The target is the PTS lactose transporter subunit IIB from Youngiibacter.

Target sequence, numbered from 1 along the chain: MIRIVLLCGGGMSTSILMKRMQAEADKRGLEAEISAFGEGHLPKVIPYADVILLGPQIRFSFRRISEECTKCGIPSAMIPHSDYGLMDGKKVLALAERLMEEGKST

Starting nanobody, also numbered from 1 straight along the chain: QVQLQESGGGLVQAGGSLRLSCAASGNIGSNYVMGWYRQAPGKEREFVAGIYGSSTRYADSVKGRFTISRDNAKNTVYLQMNSLKPEDTAVYYCAAFHLFTALDYWGQGTQVTVSS

Predicted complex (target, then binder):
Amino acid sequence: MIRIVLLCGGGMSTSILMKRMQAEADKRGLEAEISAFGEGHLPKVIPYADVILLGPQIRFSFRRISEECTKCGIPSAMIPHSDYGLMDGKKVLALAERLMEEGKST
Amino acid sequence: QVQLQESGGGLVQAGGSLRLSCAASGNIGSNYVMGWYRQAPGKEREFVAGIYGSSTRYADSVKGRFTISRDNAKNTVYLQMNSLKPEDTAVYYCAAFHLFTALDYWGQGTQVTVSS
Repeated sequence: MIRIVLLCGGGMSTSILMKRMQAEADKRGLEAEISAFGEGHLPKVIPYADVILLGPQIRFSFRRISEECTKCGIPSAMIPHSDYGLMDGKKVLALAERLMEEGKST
Repeated sequence: QVQLQESGGGLVQAGGSLRLSCAASGNIGSNYVMGWYRQAPGKEREFVAGIYGSSTRYADSVKGRFTISRDNAKNTVYLQMNSLKPEDTAVYYCAAFHLFTALDYWGQGTQVTVSS
């Protein structure tokens, strides 16, 4: 079970993106738990998530959030604006997997 | 509603051990992530340890020295702190975070002071 958390400012685009990510994971037989929270909930996300992806709406918080994640060994990255805007579940899921793979190799 | 009460803080010499307890007054079942945070004077509150189900996570600064555990029968979360260092001096806060809602609960904090 891979716990993938999206931190965002909220909205319908995140819900659609999550559904598309879950559909891609199900299609591939990947056990994934995909959740979304606002950035104010970072304290609950840290003890829960295996990987944290940030939506473009909170880009100004990225450095702060990334530093907190690094202190706890949690991989994190911004979702590319185009992938979020197109709600590209396949590409965003692939980003999460790449981050987890890179974290394990270091 | 959930209320959290920390206990077990105090003064200890470097190299010593303390065990913190966090007693919850409400149901903190499977939908809650439990955690310990700390805040030293003049610093921001920082993550120490967390537990969700059987999964645990530790900040790098405490890994190998601190152990979080949970007693569901007593509705209590523990933080065993070994090999304490002066830099561990802080107020330690227990927190309970509901996974599927915005409900977050924090304790009042317990002071831990590690003398050299």

The structures and the rankings here were both computed; no affinity was measured.

## Round 1: Y52F

The first substitution was Y52F, in CDR2 of the binder. In the parent, here the starting design, Tyr52 lay against the target's Arg3 and Tyr48. Phenylalanine keeps the aromatic ring and drops the hydroxyl.

Should the binder carry Y52F, its affinity for the target is predicted to fall. The parent stayed as it was. The model could not place Phe52 reliably, so its contacts are unknown. One plausible reading is that the hydroxyl suits a spot beside a charged arginine better than a purely nonpolar ring edge does.

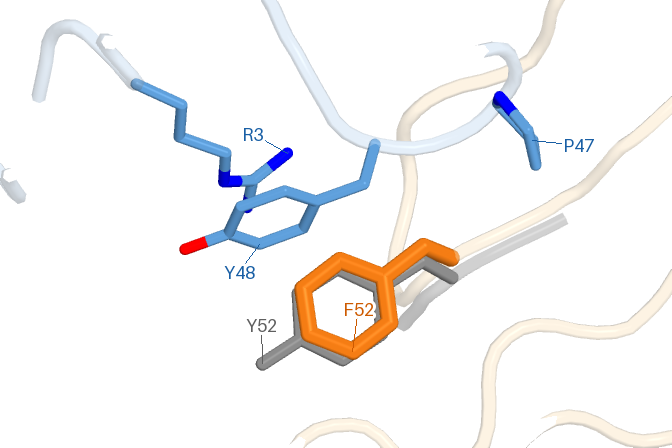
Close-up of Y52F, with the old side chain in gray, the new one in orange and the target's Arg3, Pro47 and Tyr48 in blue. Throughout, dashed lines are the polar contacts of just the one model drawn; the description keeps to bonds found in a majority of the models.

## Round 2: G53R

G53R put a long, positively charged side chain in CDR2, one residue along from Tyr52. Gly53 had made no lasting contact with the target.

As far as binding the target goes, G53R was predicted to be beneficial, and it was carried forward into a new parent. Arg53 made no lasting contact either, so the modelled interface does not explain the gain.

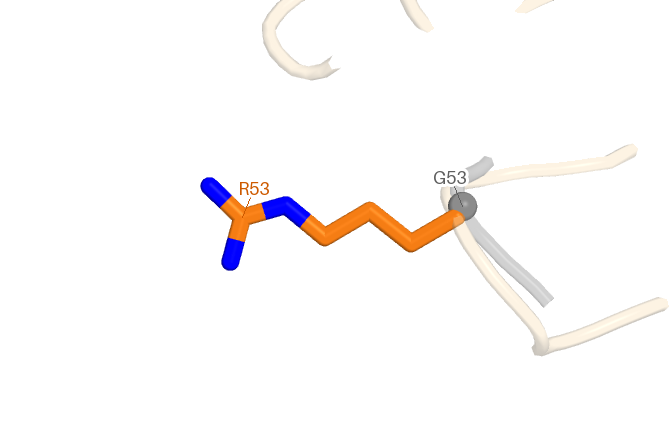
Close-up of G53R, where no target residue is close enough to be drawn.

## Round 3: G50L

Gly50 sits at the start of CDR2, where it only grazed the target's Pro47. G50L replaced it with a bulky, greasy side chain.

With G50L, binding was predicted to come out far weaker than for the parent, which was kept. No trustworthy placement emerged for Leu50. The likely problem is size: a position that holds glycine so near the target may have no room for a branched side chain.

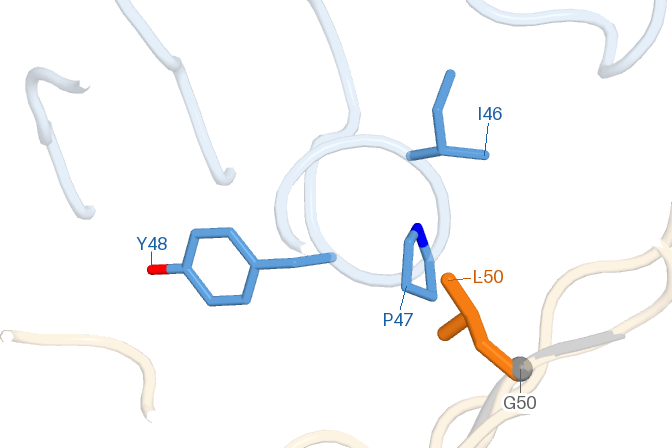
Close-up of G50L, with the variant laid onto the earlier design's pose and the target's Ile46, Pro47 and Tyr48 drawn.

## Round 4: R57Y/L99I

Two substitutions came together. Arg57, in CDR2, was the busiest residue in the interface. Its side chain hydrogen-bonded to the backbone of the target's Ile46 and Ala49, packed against Pro47 and Ile74, and formed a salt bridge with Asp50. R57Y replaced it with an aromatic residue. Leu99, in CDR3, packed against the target's Tyr48, and L99I swapped it for a close relative of similar size.

It was binding to the target that was assessed for the R57Y/L99I variant, and the variant was predicted to bind far less strongly than the parent, which stayed in place. Neither new residue could be placed with confidence. Tyrosine carries no positive charge to offer Asp50, which may account for much of the loss, but the pair was not separated here.

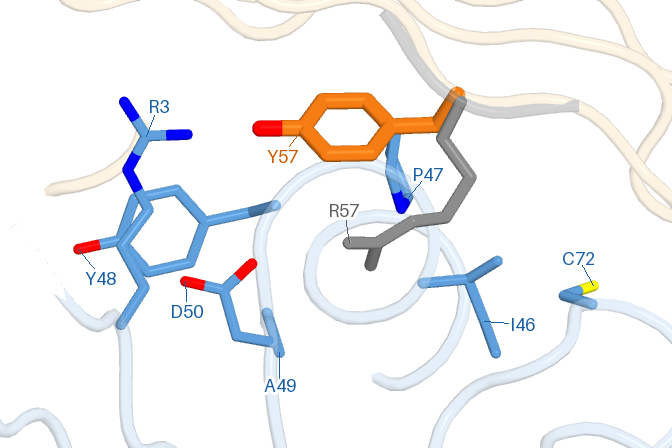
Close-up of R57Y, with the variant laid onto the earlier design's pose and the target's Arg3, Ile46, Pro47, Tyr48, Ala49, Asp50 and Cys72 drawn.

## Round 5: A59Q

Ala59 lies near the end of CDR2, where its small side chain just reached the target's Lys71 and Cys72. A59Q introduced a longer, polar, uncharged one.

A59Q was predicted to improve binding, and it joined the parent. Gln59 now packed against both Lys71 and Cys72, and the binder's Arg57 picked up packing on Ile46. The extra length probably let residue 59 cover a patch that alanine could only brush.

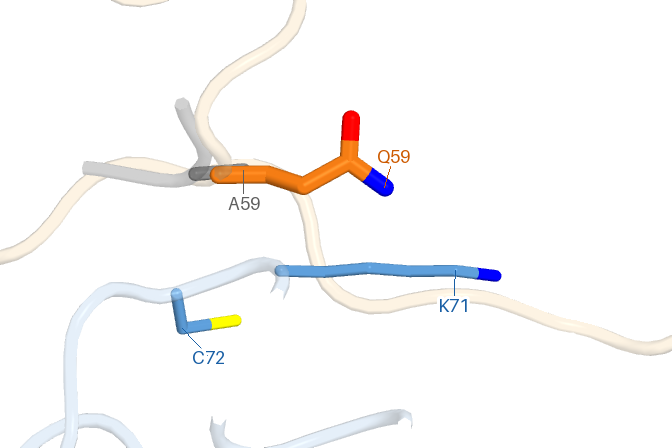
Close-up of A59Q, with the target's Lys71 and Cys72 drawn.

## Round 6: H98L/L99I

This round changed two neighbors in CDR3. His98 made a hydrogen bond through its backbone to the target's Lys44, while Leu99 packed on Tyr48. H98L removed a polar ring in favor of an aliphatic side chain, and L99I kept the aliphatic character but moved the branch closer to the backbone.

Computationally, the binder carrying H98L/L99I bound favorably compared with the parent, and both substitutions were carried forward. Leu98 kept only a glancing contact with Lys44, and the backbone hydrogen bond was gone. In exchange, Ile99 packed on Phe37 as well as Tyr48, and the binder's Phe100 gained packing on Glu33, Ser35 and Phe37. More nonpolar contact around Phe37 is a reasonable explanation, though credit cannot be divided between the two changes.

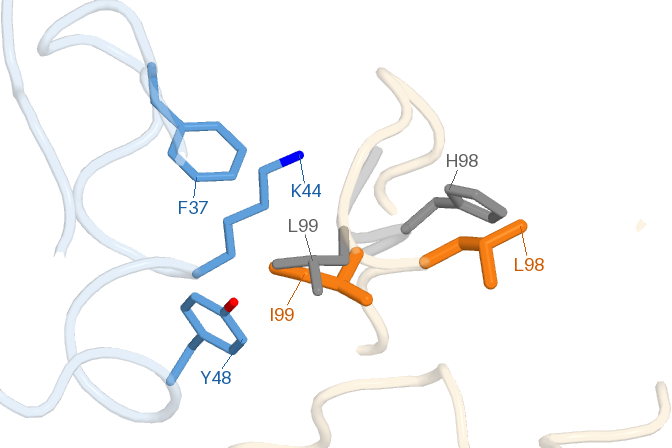
Close-up of H98L/L99I, with the target's Phe37, Lys44 and Tyr48 drawn.

## Round 7: Y52K

Tyr52 still lay against the target's Arg3 and Tyr48. Y52K exchanged its ring for a flexible, positively charged chain.

Should the binder carry Y52K, its affinity for the target is expected to fall, so the parent was retained. Lys52 still packed on Tyr48, but its charge sat close to that of Arg3, and repulsion between the two is the probable cost. Other contacts shifted as well. Ile99 packed on Lys44, Asp104 formed a salt bridge with Lys44, and Trp106 packed on Pro43, while Arg57 lost Pro47 and Phe100 lost Phe37 and Tyr48. The gains did not make up for the losses in the prediction.

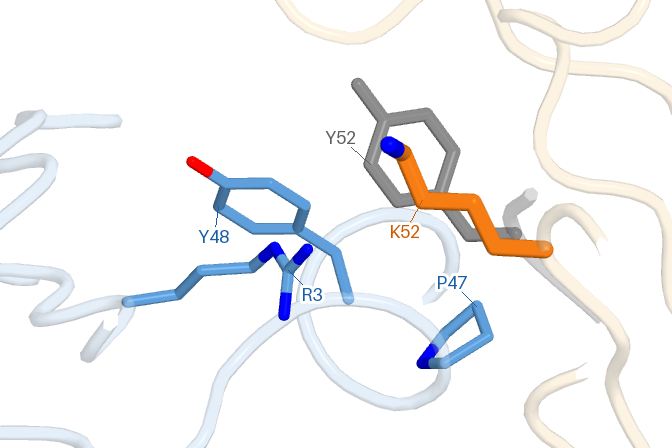
Close-up of Y52K, with the target's Arg3, Pro47 and Tyr48 drawn.

## Round 8: V33W/Q59E

Val33, in CDR1, packed on the target's Pro47, and V33W put a much larger aromatic side chain there. Q59E, at the other position, gave the residue packed on Lys71 and Cys72 a negative charge at nearly the same size.

As far as binding the target goes, V33W/Q59E was predicted to be strongly detrimental, and the parent did not change. No dependable placement was found for either residue. Tryptophan may simply be too big for the space valine filled. On charge alone, glutamate might have been expected to suit Lys71, but the round cannot show whether it helped or hurt.

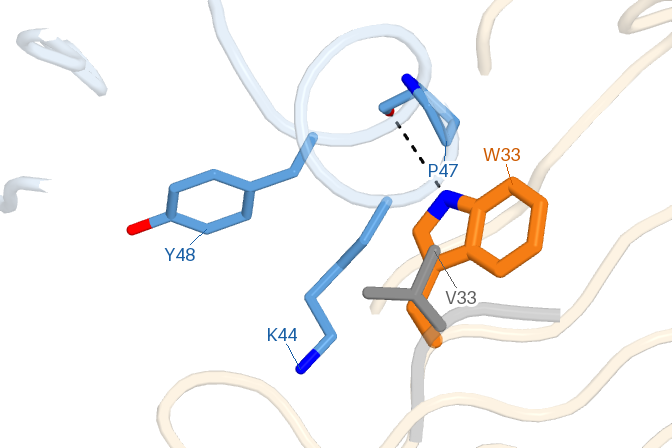
Close-up of V33W, with the target's Lys44, Pro47 and Tyr48 drawn.

## Round 9: R57Y/D104Q

R57Y returned, this time with a different partner. In the current parent, Arg57 hydrogen-bonded to the backbone of the target's Ile46 and Ala49 and packed on Ile46, Pro47 and Ile74. Asp104, in CDR3, came only marginally near His41 and Lys44, and D104Q removed its negative charge.

With R57Y/D104Q, binding was predicted to come out far weaker than for the parent, which was kept. The model again gave no reliable position for the new side chains. Tyrosine is a poor stand-in for a long, charged side chain with several hydrogen-bonding groups, which fits this result, although losing the charge at 104 may have contributed.

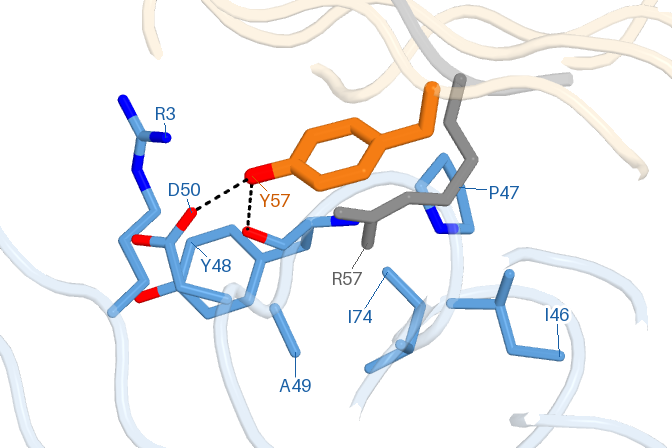
Close-up of R57Y, with the target's Arg3, Ile46, Pro47, Tyr48, Ala49, Asp50 and Ile74 drawn.

## Round 10: L103A

Leu103 is in CDR3 but had no lasting contact with the target. L103A cut its side chain back to a single methyl group.

It was binding to the target that was assessed for the L103A variant, and the variant was predicted to bind about as strongly as the parent, which stayed as it was. Ala103 made no steady contact either, and the only recorded change was that Phe100 no longer packed on Ser35. A side chain that does not meet the target can plausibly be trimmed at little cost.

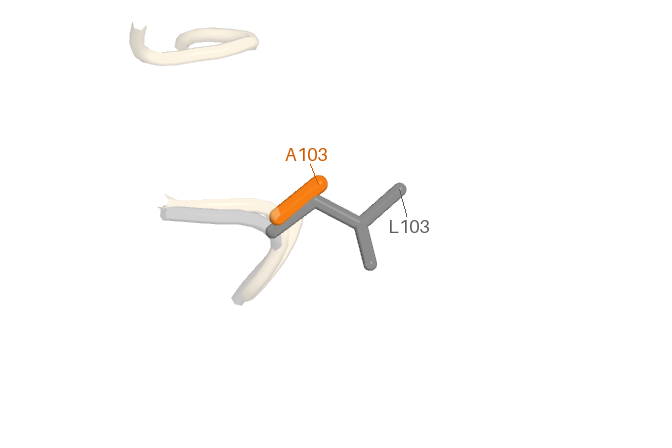
Close-up of L103A, where no target residue is close enough to be drawn.

## Round 11: M34L/D104E

Met34, in CDR1, had no steady contact with the target, and M34L replaced it with another nonpolar residue. D104E lengthened the acidic side chain that had grazed the target's His41 and Lys44, and kept its negative charge.

M34L/D104E was predicted to improve binding, and both substitutions entered the parent. Neither new residue held a steady contact. Elsewhere, the backbone of Ile99 gained a hydrogen bond to Lys44, and Phe100 lost its packing on Ser35. That is thin evidence for a cause, and the two changes were not tested apart.

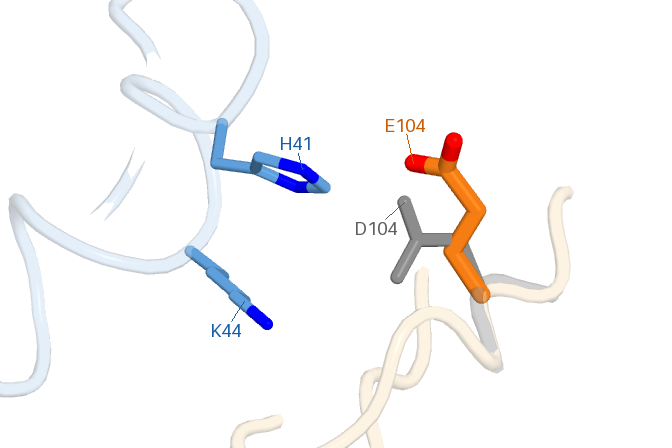
Close-up of D104E, with the target's His41 and Lys44 drawn.

## Round 12: R57N/F97V

By now the side chain of Arg57 hydrogen-bonded to the backbone of the target's Ile46, Ala49 and Cys72 and packed on Ile46, Pro47 and Ile74. R57N replaced it with a short, neutral, polar residue. Phe97, in CDR3, packed on Pro43 and Lys44, and F97V swapped its ring for a smaller aliphatic group.

Computationally, the binder carrying R57N/F97V bound very unfavorably compared with the parent, which was retained. The binder settled on the target in a different pose, with Asn57 hydrogen-bonding to the backbone of Leu86 and Val97 just touching Ser13. Two anchoring side chains had been shortened at once, which may be why the original docking was lost.

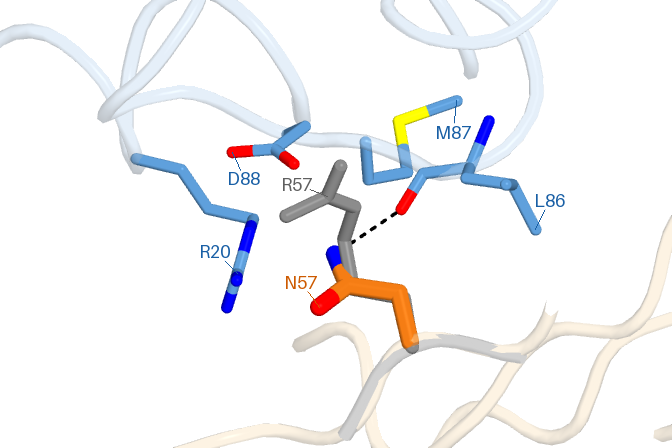
Close-up of R57N, with the old binder laid onto the new pose and the target's Arg20, Leu86, Met87 and Asp88 drawn.

## Round 13: Y52T/S55F

Y52T removed the ring that packed on the target's Arg3 and Tyr48. S55F added a ring three residues away in CDR2, where Ser55 had only skimmed Arg3.

Should the binder carry Y52T/S55F, its affinity for the target is predicted to fall sharply, so the parent was kept. Phe55 did pack on Arg3 and Tyr48, the two residues Tyr52 had covered, while Thr52 merely brushed Pro47. Phe100 regained Ser35, but Arg57 lost its packing on Ile46 and Pro47 and its hydrogen bond to Cys72. Moving the aromatic group to 55 apparently did not substitute for having it at 52, perhaps because Arg57 was disturbed.

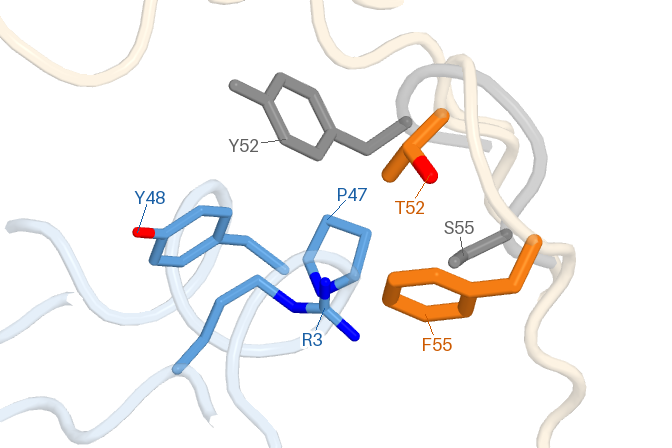
Close-up of Y52T/S55F, with the target's Arg3, Pro47 and Tyr48 drawn.

## Round 14: R57L

R57L changed Arg57 alone, replacing its charge and hydrogen-bonding groups with a nonpolar side chain. The parent's contacts there were unchanged: the backbone of the target's Ile46, Ala49 and Cys72, plus packing on Ile46, Pro47 and Ile74.

As far as binding the target goes, R57L was predicted to be severely detrimental, and the parent stood. The binder moved to another pose, in which Leu57 packed on Leu86 and Asp88. Leucine can pack but cannot form the side-chain hydrogen bonds arginine made, and that is the likeliest reason the original site was abandoned.

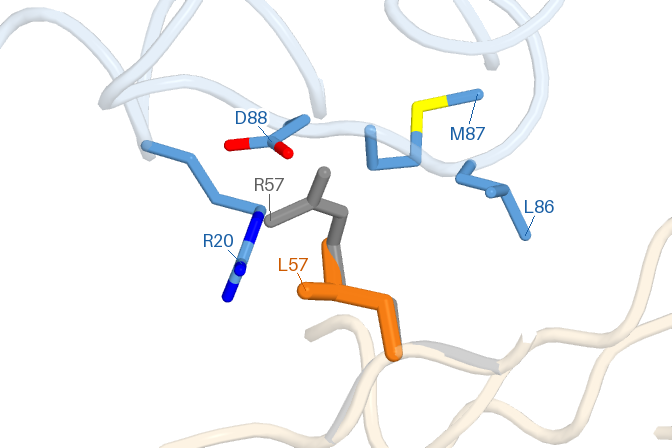
Close-up of R57L, with the old binder laid onto the new pose and the target's Arg20, Leu86, Met87 and Asp88 drawn.

## Round 15: S55A/L98F

S55A removed the hydroxyl of the serine that lightly touched the target's Arg3. L98F enlarged the CDR3 residue that lightly touched Lys44.

With S55A/L98F, binding was predicted to come out weaker than for the parent, which remained in place. Ala55 had no steady contact. Phe98 made a backbone hydrogen bond to Lys44, and Val33 gained packing on Tyr48. Against that, Arg57 lost its bond to Cys72, and Phe100 lost Glu33 and Phe37. A bulky ring at 98 may have pushed its neighbor Phe100 out of place, but the effect of S55A was not isolated.

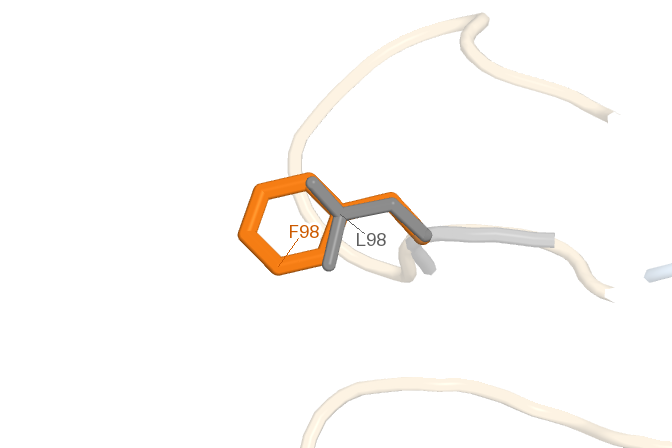
Close-up of L98F, where no target residue is close enough to be drawn.

## Round 16: R57S/Y58R

R57S replaced the arginine, with all its contacts around Ile46 to Ala49, Cys72 and Ile74 of the target, by a very short polar side chain. Y58R placed an arginine next door, where Tyr58 had lightly touched Lys71 and Cys72.

It was binding to the target that was assessed for the R57S/Y58R variant, and the variant was predicted to bind far less strongly than the parent, which was not replaced. Neither residue could be positioned with confidence. Serine is too short to reach as arginine does, and an arginine at 58 would bring positive charge near Lys71, so either change could have contributed.

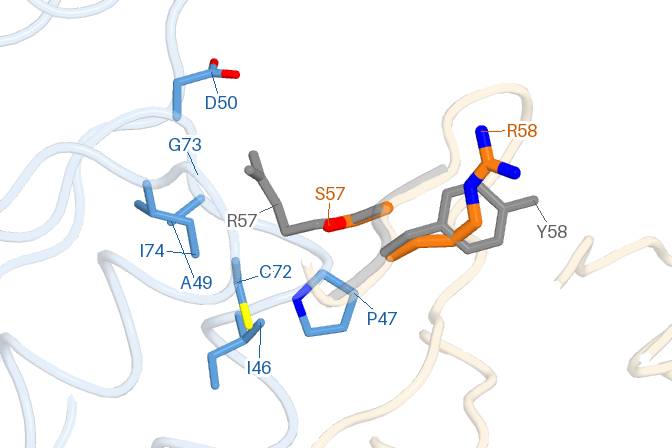
Close-up of R57S/Y58R, with the variant laid onto the earlier design's pose and the target's Ile46, Pro47, Ala49, Asp50, Cys72, Gly73 and Ile74 drawn.

## The best design

The best design overall was the parent set in round 11. It carries M34L, G53R, A59Q, H98L, L99I and D104E, and it was predicted to bind far better than the starting nanobody.

Best design: QVQLQESGGGLVQAGGSLRLSCAASGNIGSNYVLGWYRQAPGKEREFVAGIYRSSTRYQDSVKGRFTISRDNAKNTVYLQMNSLKPEDTAVYYCAAFLIFTALEYWGQGTQVTVSS

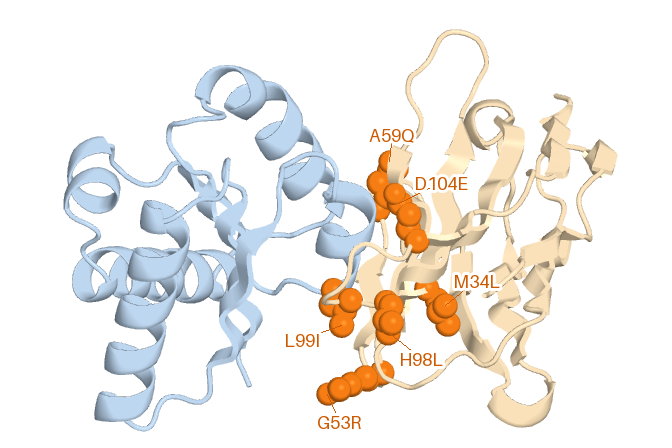
The whole final complex, with the target in pale blue, the binder in pale orange and the side chains that differ from the start shown as orange spheres.

## What this target wants from a binder

The predictions favor arginine at binder position 57 above all. Its side chain reaches the backbone of the target's Ile46, Ala49 and Cys72 and packs along the same stretch. Tyrosine, asparagine, leucine and serine all went with large predicted losses. Only leucine was tested alone, but it makes the case for arginine directly.

Position 52 favors tyrosine, against Arg3 and Tyr48. Losing the hydroxyl or adding a positive charge each weakened predicted binding, and threonine fared badly alongside S55F. Position 50 favors glycine, as leucine there was very costly. Position 59 favors a side chain long enough to cover Lys71 and Cys72, and glutamine did this well; glutamate was never judged by itself.

In CDR3, the predictions favor leucine at 98 with isoleucine at 99, a pairing that brought Phe100 against Glu33 and Phe37 of the target. Phenylalanine at 98 looked worse, though S55A came with it. Val33 on Pro47 and Phe97 on Pro43 and Lys44 are best left alone for now, since each was replaced only in combinations that failed badly.

Some preferences have no clear structural basis. Arginine at 53 helped without a steady contact, as did the joint change to leucine at 34 and glutamate at 104. Position 103 appears tolerant. The main things to avoid are giving up Arg57, placing added positive charge beside Arg3 at position 52, and forcing bulk into position 50.